Client: The target is a DUF6894 domain-containing protein from Rhizobium rosettiformans.

Target sequence: MFYFDIRTEVCTIPDVEGIFMPTADHAIREAQLAARDMVIEAIMRETAIDGTTIEVRDEAGNIVEAVPLTSVIKFGHPHSASGT

Starting nanobody, numbered sequentially: QVQLQESGGGLVQAGGSLRLSCATSTHTLSTYDMAWFRQAPGKEREFVAVLLAKSGSTDYANSVKNRFTISRDNAKNTVYLQMNSLKPEDTAVYYCAAWEAGRHPGKGALGINWGQGTQVTVSS

The two are predicted to dock like this:
Amino acid sequence: MFYFDIRTEVCTIPDVEGIFMPTADHAIREAQLAARDMVIEAIMRETAIDGTTIEVRDEAGNIVEAVPLTSVIKFGHPHSASGT
Amino acid sequence: QVQLQESGGGLVQAGGSLRLSCATSTHTLSTYDMAWFRQAPGKEREFVAVLLAKSGSTDYANSVKNRFTISRDNAKNTVYLQMNSLKPEDTAVYYCAAWEAGRHPGKGALGINWGQGTQVTVSS
């Protein structure tokens, strides 16, 4: 059982239900997918992402992984747009 | 945008009770996860209680378990926090929060609707 807490600049919103995942690696991949969905929603709503981070927590309460929303965004090199 | 309004705060003696209310006239709250948070001076805003829209499940911070109860009255479009056996450490500004119930954890976190807060002061 894994929990996906949302840490923002203001507070942490606990995941109270949790989701069963076979391994920590499955839970981490799910958090990365959820982060992508949140970024897409933020773009569509024109809202700021800030330092929001998904924290994957196990049943013992240990943080297994932290996934910042910005970590799922790929940026290109600024100079590649000029075509030099 | 959901405009949430809290009420019911005030001054109470330790061991006393208060009931906070959170309502809106702009939206039907039955499809929202509803929560209460609180913030004491100089501290981070902390989770108190949540009511999940789809399952109706509730959960509480350990510091308030068995003392606080979150509930909903759909006919009045209102969410309550019943606070019993109050302690001085419960003194804080209490915030109502709402987000659309979603499949992914925190999907609504970027769209959290906050109320303005109501002060609760527990005297010893």
């Amino acid at each position: 059982m894994f929990y996906f807490d949302i840490r923002t600049e203001v507070c942490t919103i606990p995941d109270v239900e949790g989701i069963f995942m076979p391994t920590a690696d499955h839970a981490i991949r799910e958090a990365q997918l959820a982060a992508r969905d949140m970024v897409i929603e933020a773009i569509m709503r024109e809202t700021a992402i800030d330092g929001t981070t998904i924290e994957v927590r196990d049943e013992a309460g240990n943080i297994v992984e932290a996934v910042p929303l910005t970590s799922v965004i790929k940026f290109g090199h600024p100079h590649s747009a000029s075509g030099t | 945008q959901v405009q949430l309004q809290e009420s019911g705060g005030g001054l109470v003696q330790a061991g006393g009770s208060l009931r906070l209310s959170c309502a809106t006239s702009t939206h039907t709250l039955s499809t929202y996860d509803m929560a209460w948070f609180r913030q004491a001076p100089g501290k981070e805003r902390e989770f108190v209680a949540v009511l999940l829209a789809k399952s109706g499940s509730t959960d509480y911070a350990n510091s308030v378990k068995n003392r606080f109860t979150i509930s909903r009255d759909n006919a009045k479009n209102t969410v309550y926090l019943q606070m019993n056996s109050l302690k001085p450490e419960d003194t804080a500004v209490y915030y109502c929060a709402a987000w659309e119930a979603g499949r992914h954890p925190g999907k609504g976190a970027l769209g959290i609707n906050w109320g303005q807060g109501t002060q609760v002061t527990v005297s010893s």

Consultant: The structures and binding effects described here, however plausible, are computed rather than measured.

Client: The first step is K107F, in CDR3, where the binder's lysine only grazes target Met38 and Glu41. What happens?

Consultant: Predicted affinity rises, and this becomes the template, the design that later edits build on. Phe107 rests against target Phe4 and Ala34, a nonpolar patch that probably suits a ring better than a charge.

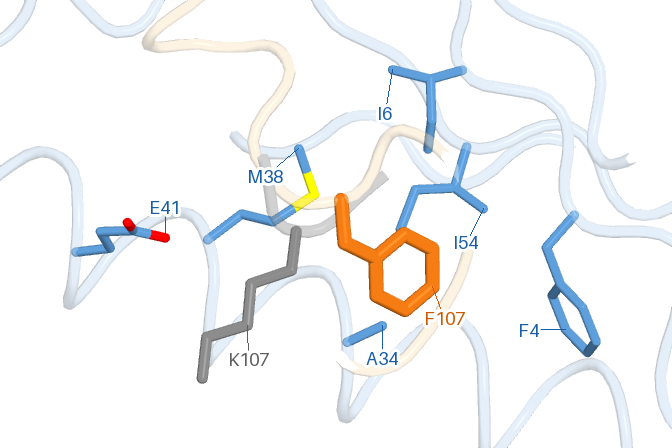
K107F, with the old side chain gray, the new one orange and target residues blue, including Phe4, Ala34, Met38 and Glu41. Throughout, dashed lines are the polar contacts of just the one model drawn; the description keeps to bonds found in a majority of the models.

Client: What about G111P? This CDR3 glycine has no lasting target contact.

Consultant: Predicted affinity is about the same, so the template keeps glycine. Proline reaches target Arg45 and Thr47, apparently for little net benefit.

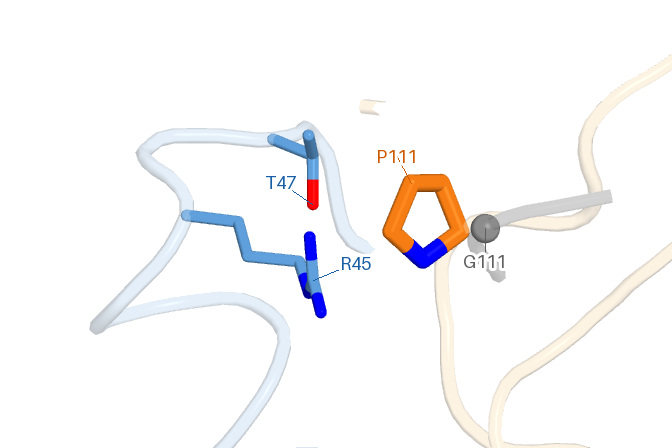
G111P beside target Arg45 and Thr47.

Client: In CDR2, binder Asp59 lies against target Val16. What does D59E do?

Consultant: It leaves predicted affinity level and is not kept. Glutamate meets the same valine, and a longer acid presumably offers that nonpolar side chain nothing new.

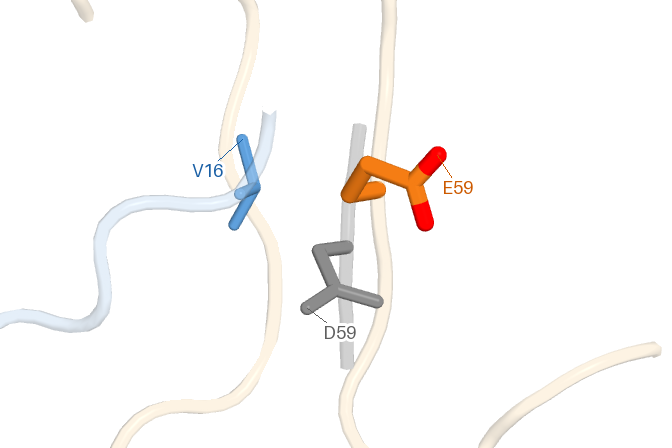
D59E beside target Val16.

Client: Next is G106L, at a CDR3 glycine that brushes target Ile6, Ile13 and Met38.

Consultant: Predicted affinity falls, and glycine stays. The variant cannot be placed reliably on the target, so its contacts are unknown. The loop may need glycine's small size or backbone freedom here.

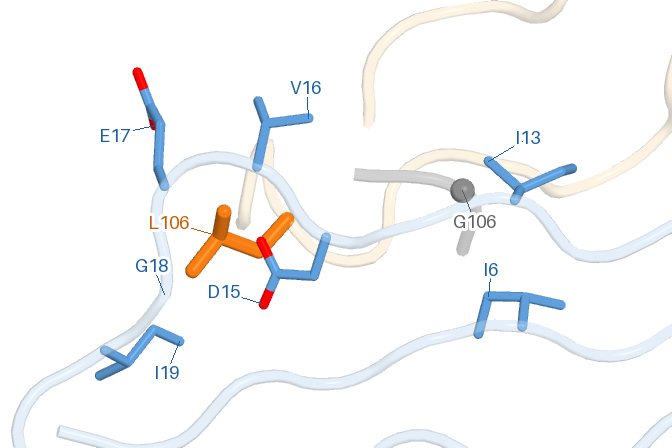
G106L, overlaid on the template's pose, near target Ile6, Ile13 and Asp15 through Ile19.

Client: Binder Arg103, in CDR3, forms a salt bridge with target Glu30. How does R103A fare?

Consultant: Predicted affinity falls. Alanine makes no lasting contact, which suggests the charge pair is useful. The template retains arginine.

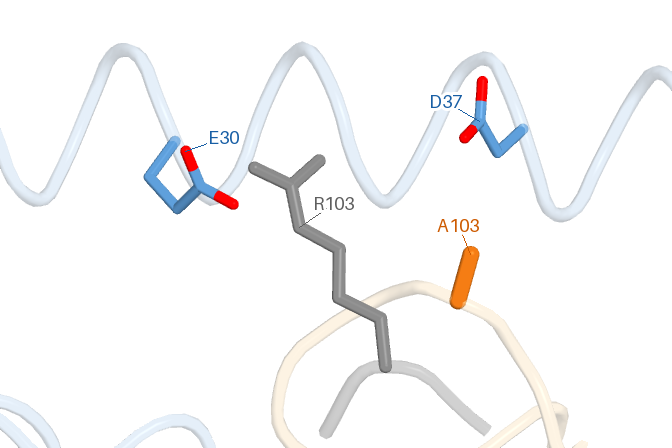
R103A with target Glu30 and Asp37.

Client: And S55Y? That CDR2 serine hydrogen-bonds to target Glu17.

Consultant: Predicted affinity rises, and Tyr55 joins the template. The tyrosine has no stable target contact, and binder Ser57 also loses its bond to Glu17. Meanwhile, binder His104 trades its hydrogen bond to target Glu30 for one to Asp15, settling against Asp15 and Gly18. The benefit may come indirectly from that shift.

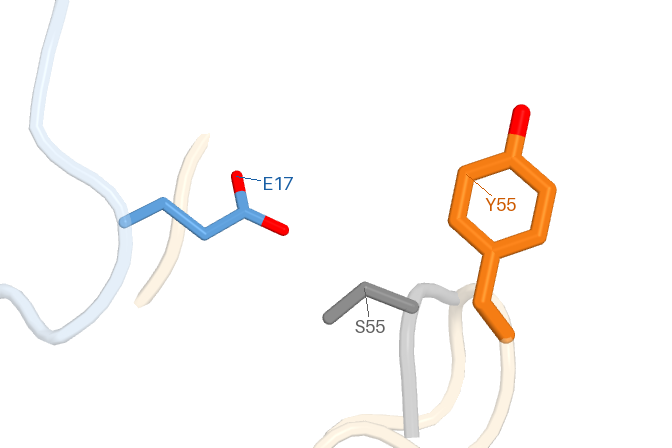
S55Y near target Glu17.

Client: What of I112L, where the CDR3 isoleucine now only skims target Ile13?

Consultant: Predicted affinity falls, so isoleucine remains. Leucine touches Ile13 just as lightly. Elsewhere, binder Leu110 gains target Ala42, while binder Glu100 loses a salt bridge to target Arg45. The different branching may shift the loop, but the local contacts do not explain the result.

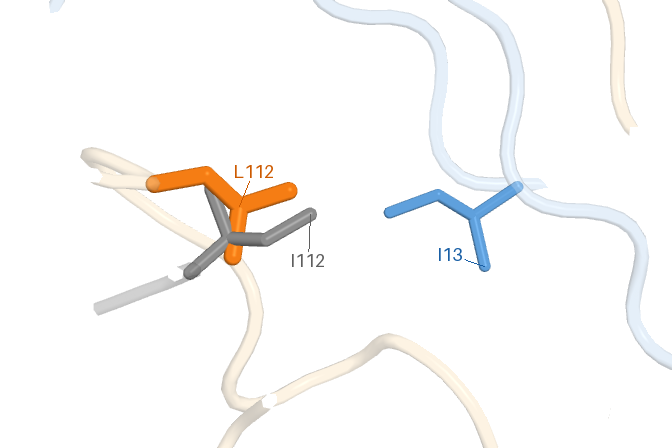
I112L near target Ile13.

Client: The next step is G106W+L110I, both in CDR3. Gly106 lightly touches target Ile6, Ile13 and Met38, while Leu110 sits against target Met38, Thr52 and Leu69.

Consultant: With this pair predicted affinity falls, and neither is kept. Trp106 meets target Phe4, Ile19 and Glu30, while Ile110 meets target Met38, Glu41 and Ala42. Binder His104 loses its hold on target Asp15 and Gly18. Bulk at 106 may disturb the loop, consistent with G106L, but the two edits cannot be separated.

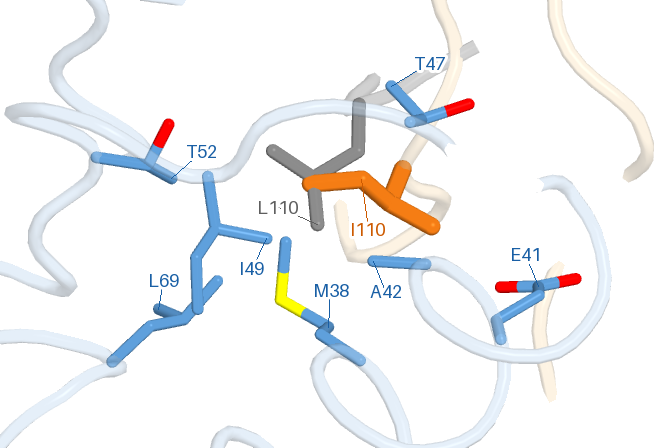
L110I among target residues including Met38, Glu41, Ala42, Thr52 and Leu69.

Client: How about L29S+D59W? Binder Leu29, in CDR1, has no regular target partner, and Asp59 still touches target Val16.

Consultant: Predicted affinity rises, and both enter the template. Trp59 covers target Val16 and Glu17. Binder Phe47 replaces Leu52 against that valine, and binder Lys54 gains a salt bridge to Glu17. A broad ring plausibly suits this loop better than either acid, although L29S may contribute too.

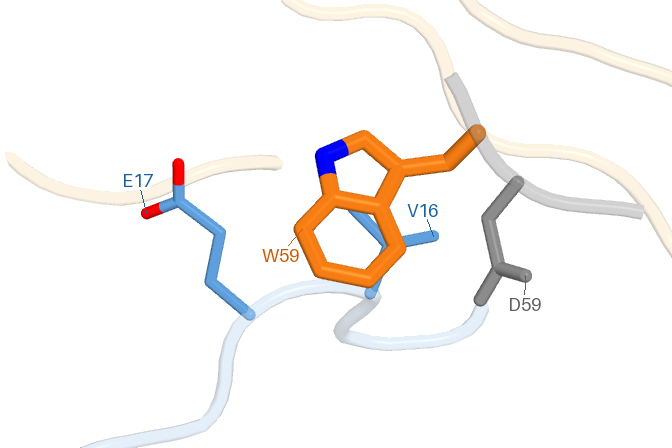
D59W with target Val16 and Glu17.

Client: E100R reverses a CDR3 charge. The glutamate pairs with target Arg45 but lies near the similarly charged target Glu41.

Consultant: Predicted affinity rises, so the template takes Arg100. It lies against target Arg45 despite their shared positive charge. Arginines can stack, and relief of the repulsion with Glu41 may outweigh the lost salt bridge, though the contacts leave this uncertain.

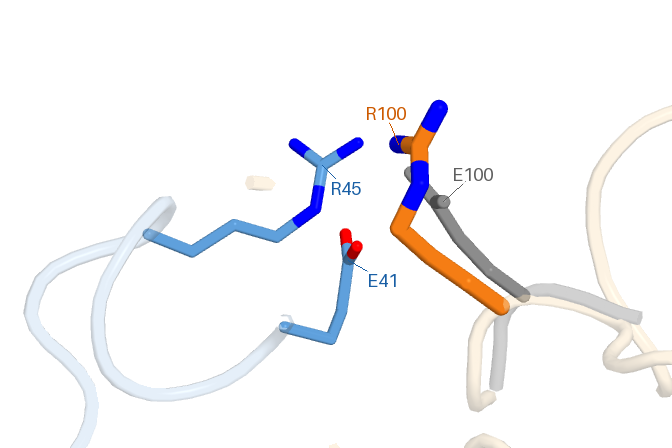
E100R with target Glu41 and Arg45.

Client: What happens with Y55S+G111P? Binder Tyr55 has no stable contact, and Gly111 just grazes target Thr47.

Consultant: Predicted affinity falls sharply, and the template stands. Ser55 regains its hydrogen bond to target Glu17, and Pro111 takes over from binder Arg100 against target Arg45. Binder His104 switches from target Asp15 back to Glu30. Undoing that earlier shift may be costly, but this step alone cannot divide the blame.

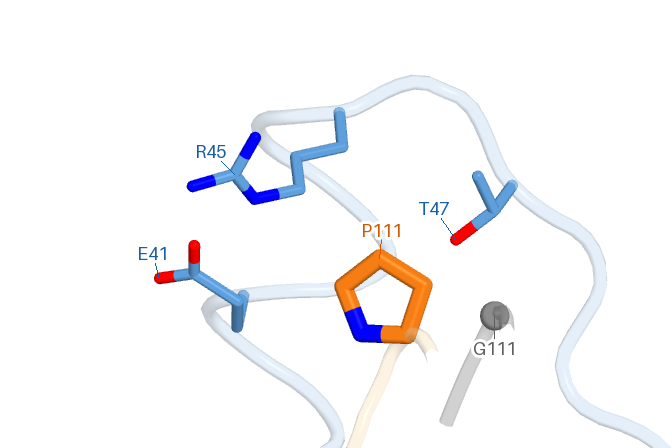
G111P, from the paired edit, with target Glu41, Arg45 and Thr47.

Client: And G111P alone, replacing that same glycine by target Thr47?

Consultant: Predicted affinity falls, though less steeply, suggesting that Y55S adds to the pair's loss. Proline again displaces binder Arg100 from target Arg45, and binder His104 loses packing against target Asp15 and Gly18. Those contacts arise after the earlier, neutral G111P step, which may explain why proline only now has a cost. Glycine stays.

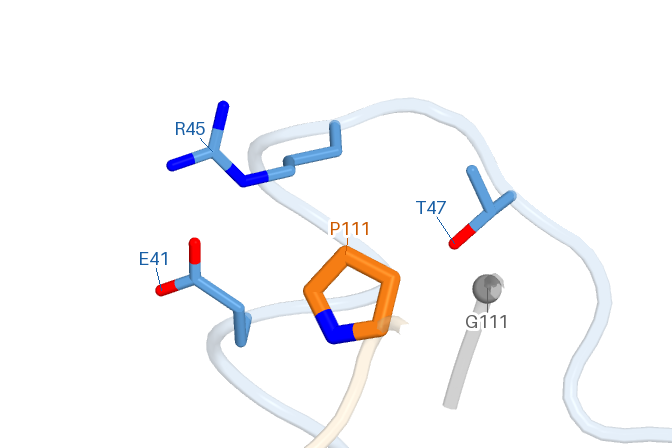
G111P alone, with target Glu41, Arg45 and Thr47.

Client: G108A changes another CDR3 glycine, one without a consistent target contact.

Consultant: Here predicted affinity falls, and the edit is dropped. Alanine only brushes target Ile13, while binder Arg100, His104 and Pro105 lose packing against target Arg45, Gly18 and Val16, respectively. Even a methyl group may reshape this loop.

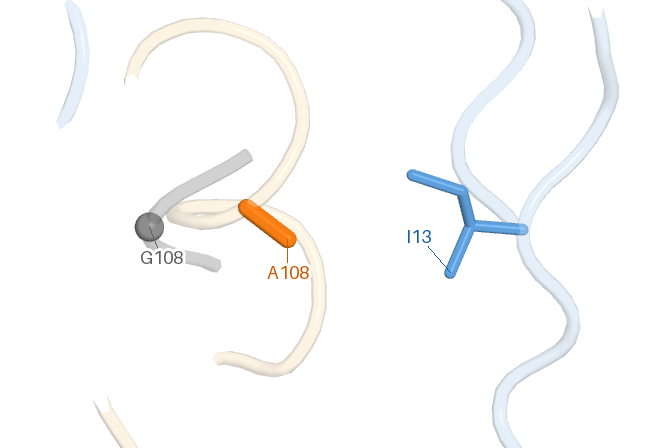
G108A near target Ile13.

Client: Binder Phe107 now nestles against target Phe4, Ile6 and Ala34. What does F107L do?

Consultant: Predicted affinity falls, so phenylalanine remains. Leucine touches target Ala34 and Met38 but gives up Phe4 and Ile6, and binder His104 leaves target Asp15 and Gly18. The patch seems to favor an aromatic ring's size and shape over hydrophobicity alone.

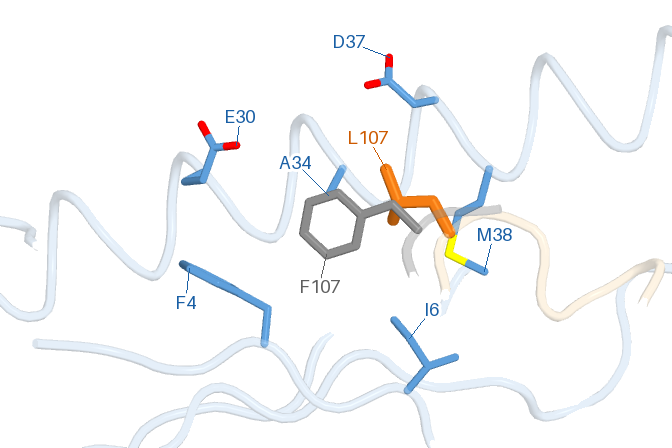
F107L among target residues including Phe4, Ile6, Ala34 and Met38.

Client: What about S30D, at a CDR1 serine with no lasting target contact?

Consultant: There is no clear change in predicted affinity, and serine stays. Aspartate finds no partner either, probably because it is too far away.

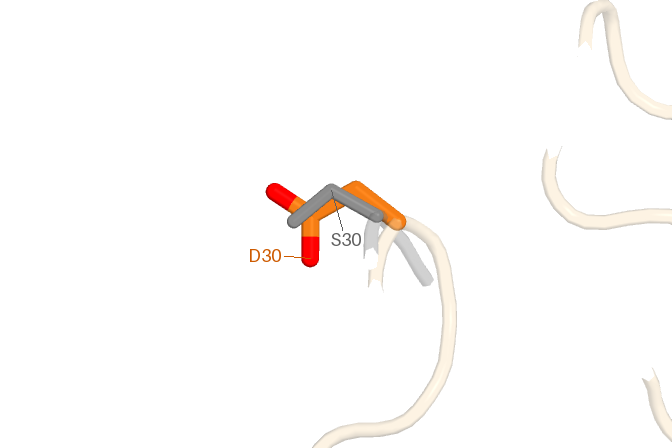
S30D, with no target residue close enough to draw.

Client: In CDR3, Pro105 rests on target Val16 and Glu17. How does P105E fare?

Consultant: Predicted affinity falls, leaving proline in place. Glutamate touches Val16 and hydrogen-bonds to its backbone, but sits near target Asp15. Repulsion between the acids may outweigh the new bond.

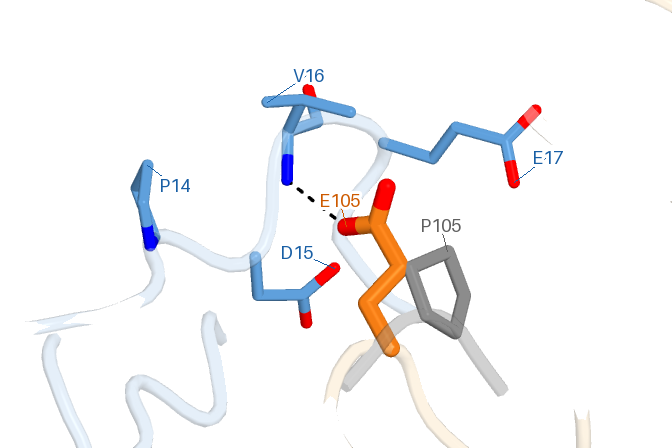
P105E beside target Pro14, Asp15, Val16 and Glu17.

Client: And P105Y, replacing the same proline against target Val16 and Glu17?

Consultant: Again predicted affinity falls, and the template is unchanged. Tyrosine spreads along target Ile13 through Val16, while binder Leu110 loses target Ala42, as it does with P105E. The large ring may push CDR3 out of its preferred fit.

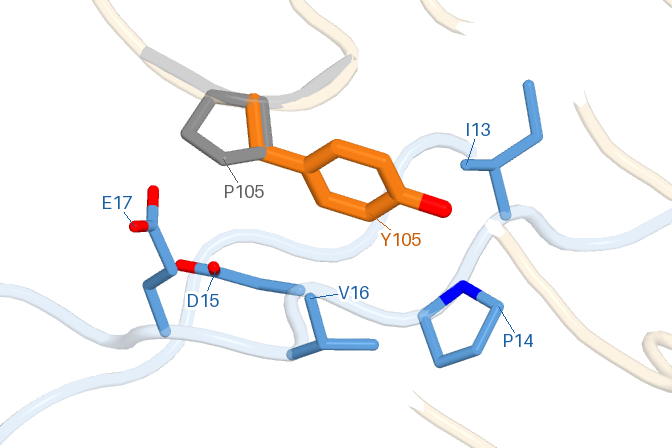
P105Y beside target Ile13 through Glu17.

Client: What if P105I replaces that proline on Val16 and Glu17?

Consultant: Predicted affinity holds about steady, so proline is retained. Isoleucine touches target Ile13 and Asp15, suggesting that a modest nonpolar side chain can serve without proline's ring.

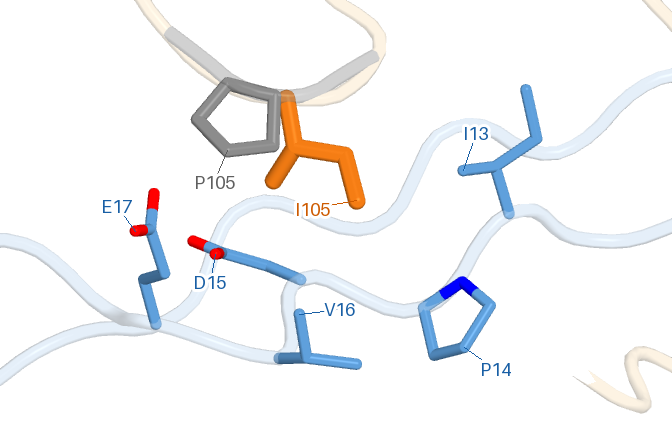
P105I beside target Ile13 through Glu17.

Client: Which design is best overall?

Consultant: The template carrying L29S+S55Y+D59W+E100R+K107F. Its predicted affinity is far above the starting design's, and its interface is modelled with confidence.

Its sequence is: QVQLQESGGGLVQAGGSLRLSCATSTHTSSTYDMAWFRQAPGKEREFVAVLLAKYGSTWYANSVKNRFTISRDNAKNTVYLQMNSLKPEDTAVYYCAAWRAGRHPGFGALGINWGQGTQVTVSS

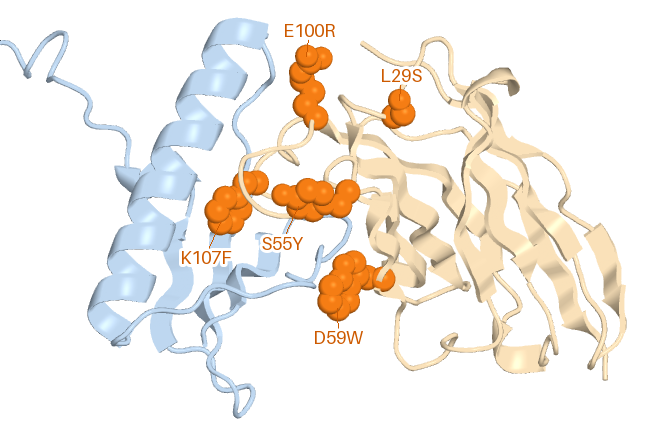
The whole final complex, with the target pale blue, the binder pale orange and side chains that differ from the start as orange spheres.

Client: So what does this target want from a binder?

Consultant: The predictions favor a nonpolar core in CDR3: aromatic Phe107 on target Phe4, Ile6 and Ala34, Leu110 on target Met38, Ala42 and Leu69, and Trp99 and Ile112 on target Ile13. Around it, they favor binder Arg103 pairing with target Glu30 and Asp37, His104 hydrogen-bonding to target Asp15, and arginine over glutamate at binder position 100.

In CDR2, they favor Tyr55, apparently indirectly, and Trp59 over target Val16 and Glu17, though that tryptophan is introduced only together with Ser29. The binder's framework residues Phe37, Arg45, Phe47 and Trp114 cover target Val10, Cys11 and Pro14.

The predictions also favor keeping the binder's glycines at 106, 108 and 111, and a compact nonpolar residue at 105. They argue against an acid or a large ring at 105, leucine at 107 or 112, and removing the positive side chain at 103.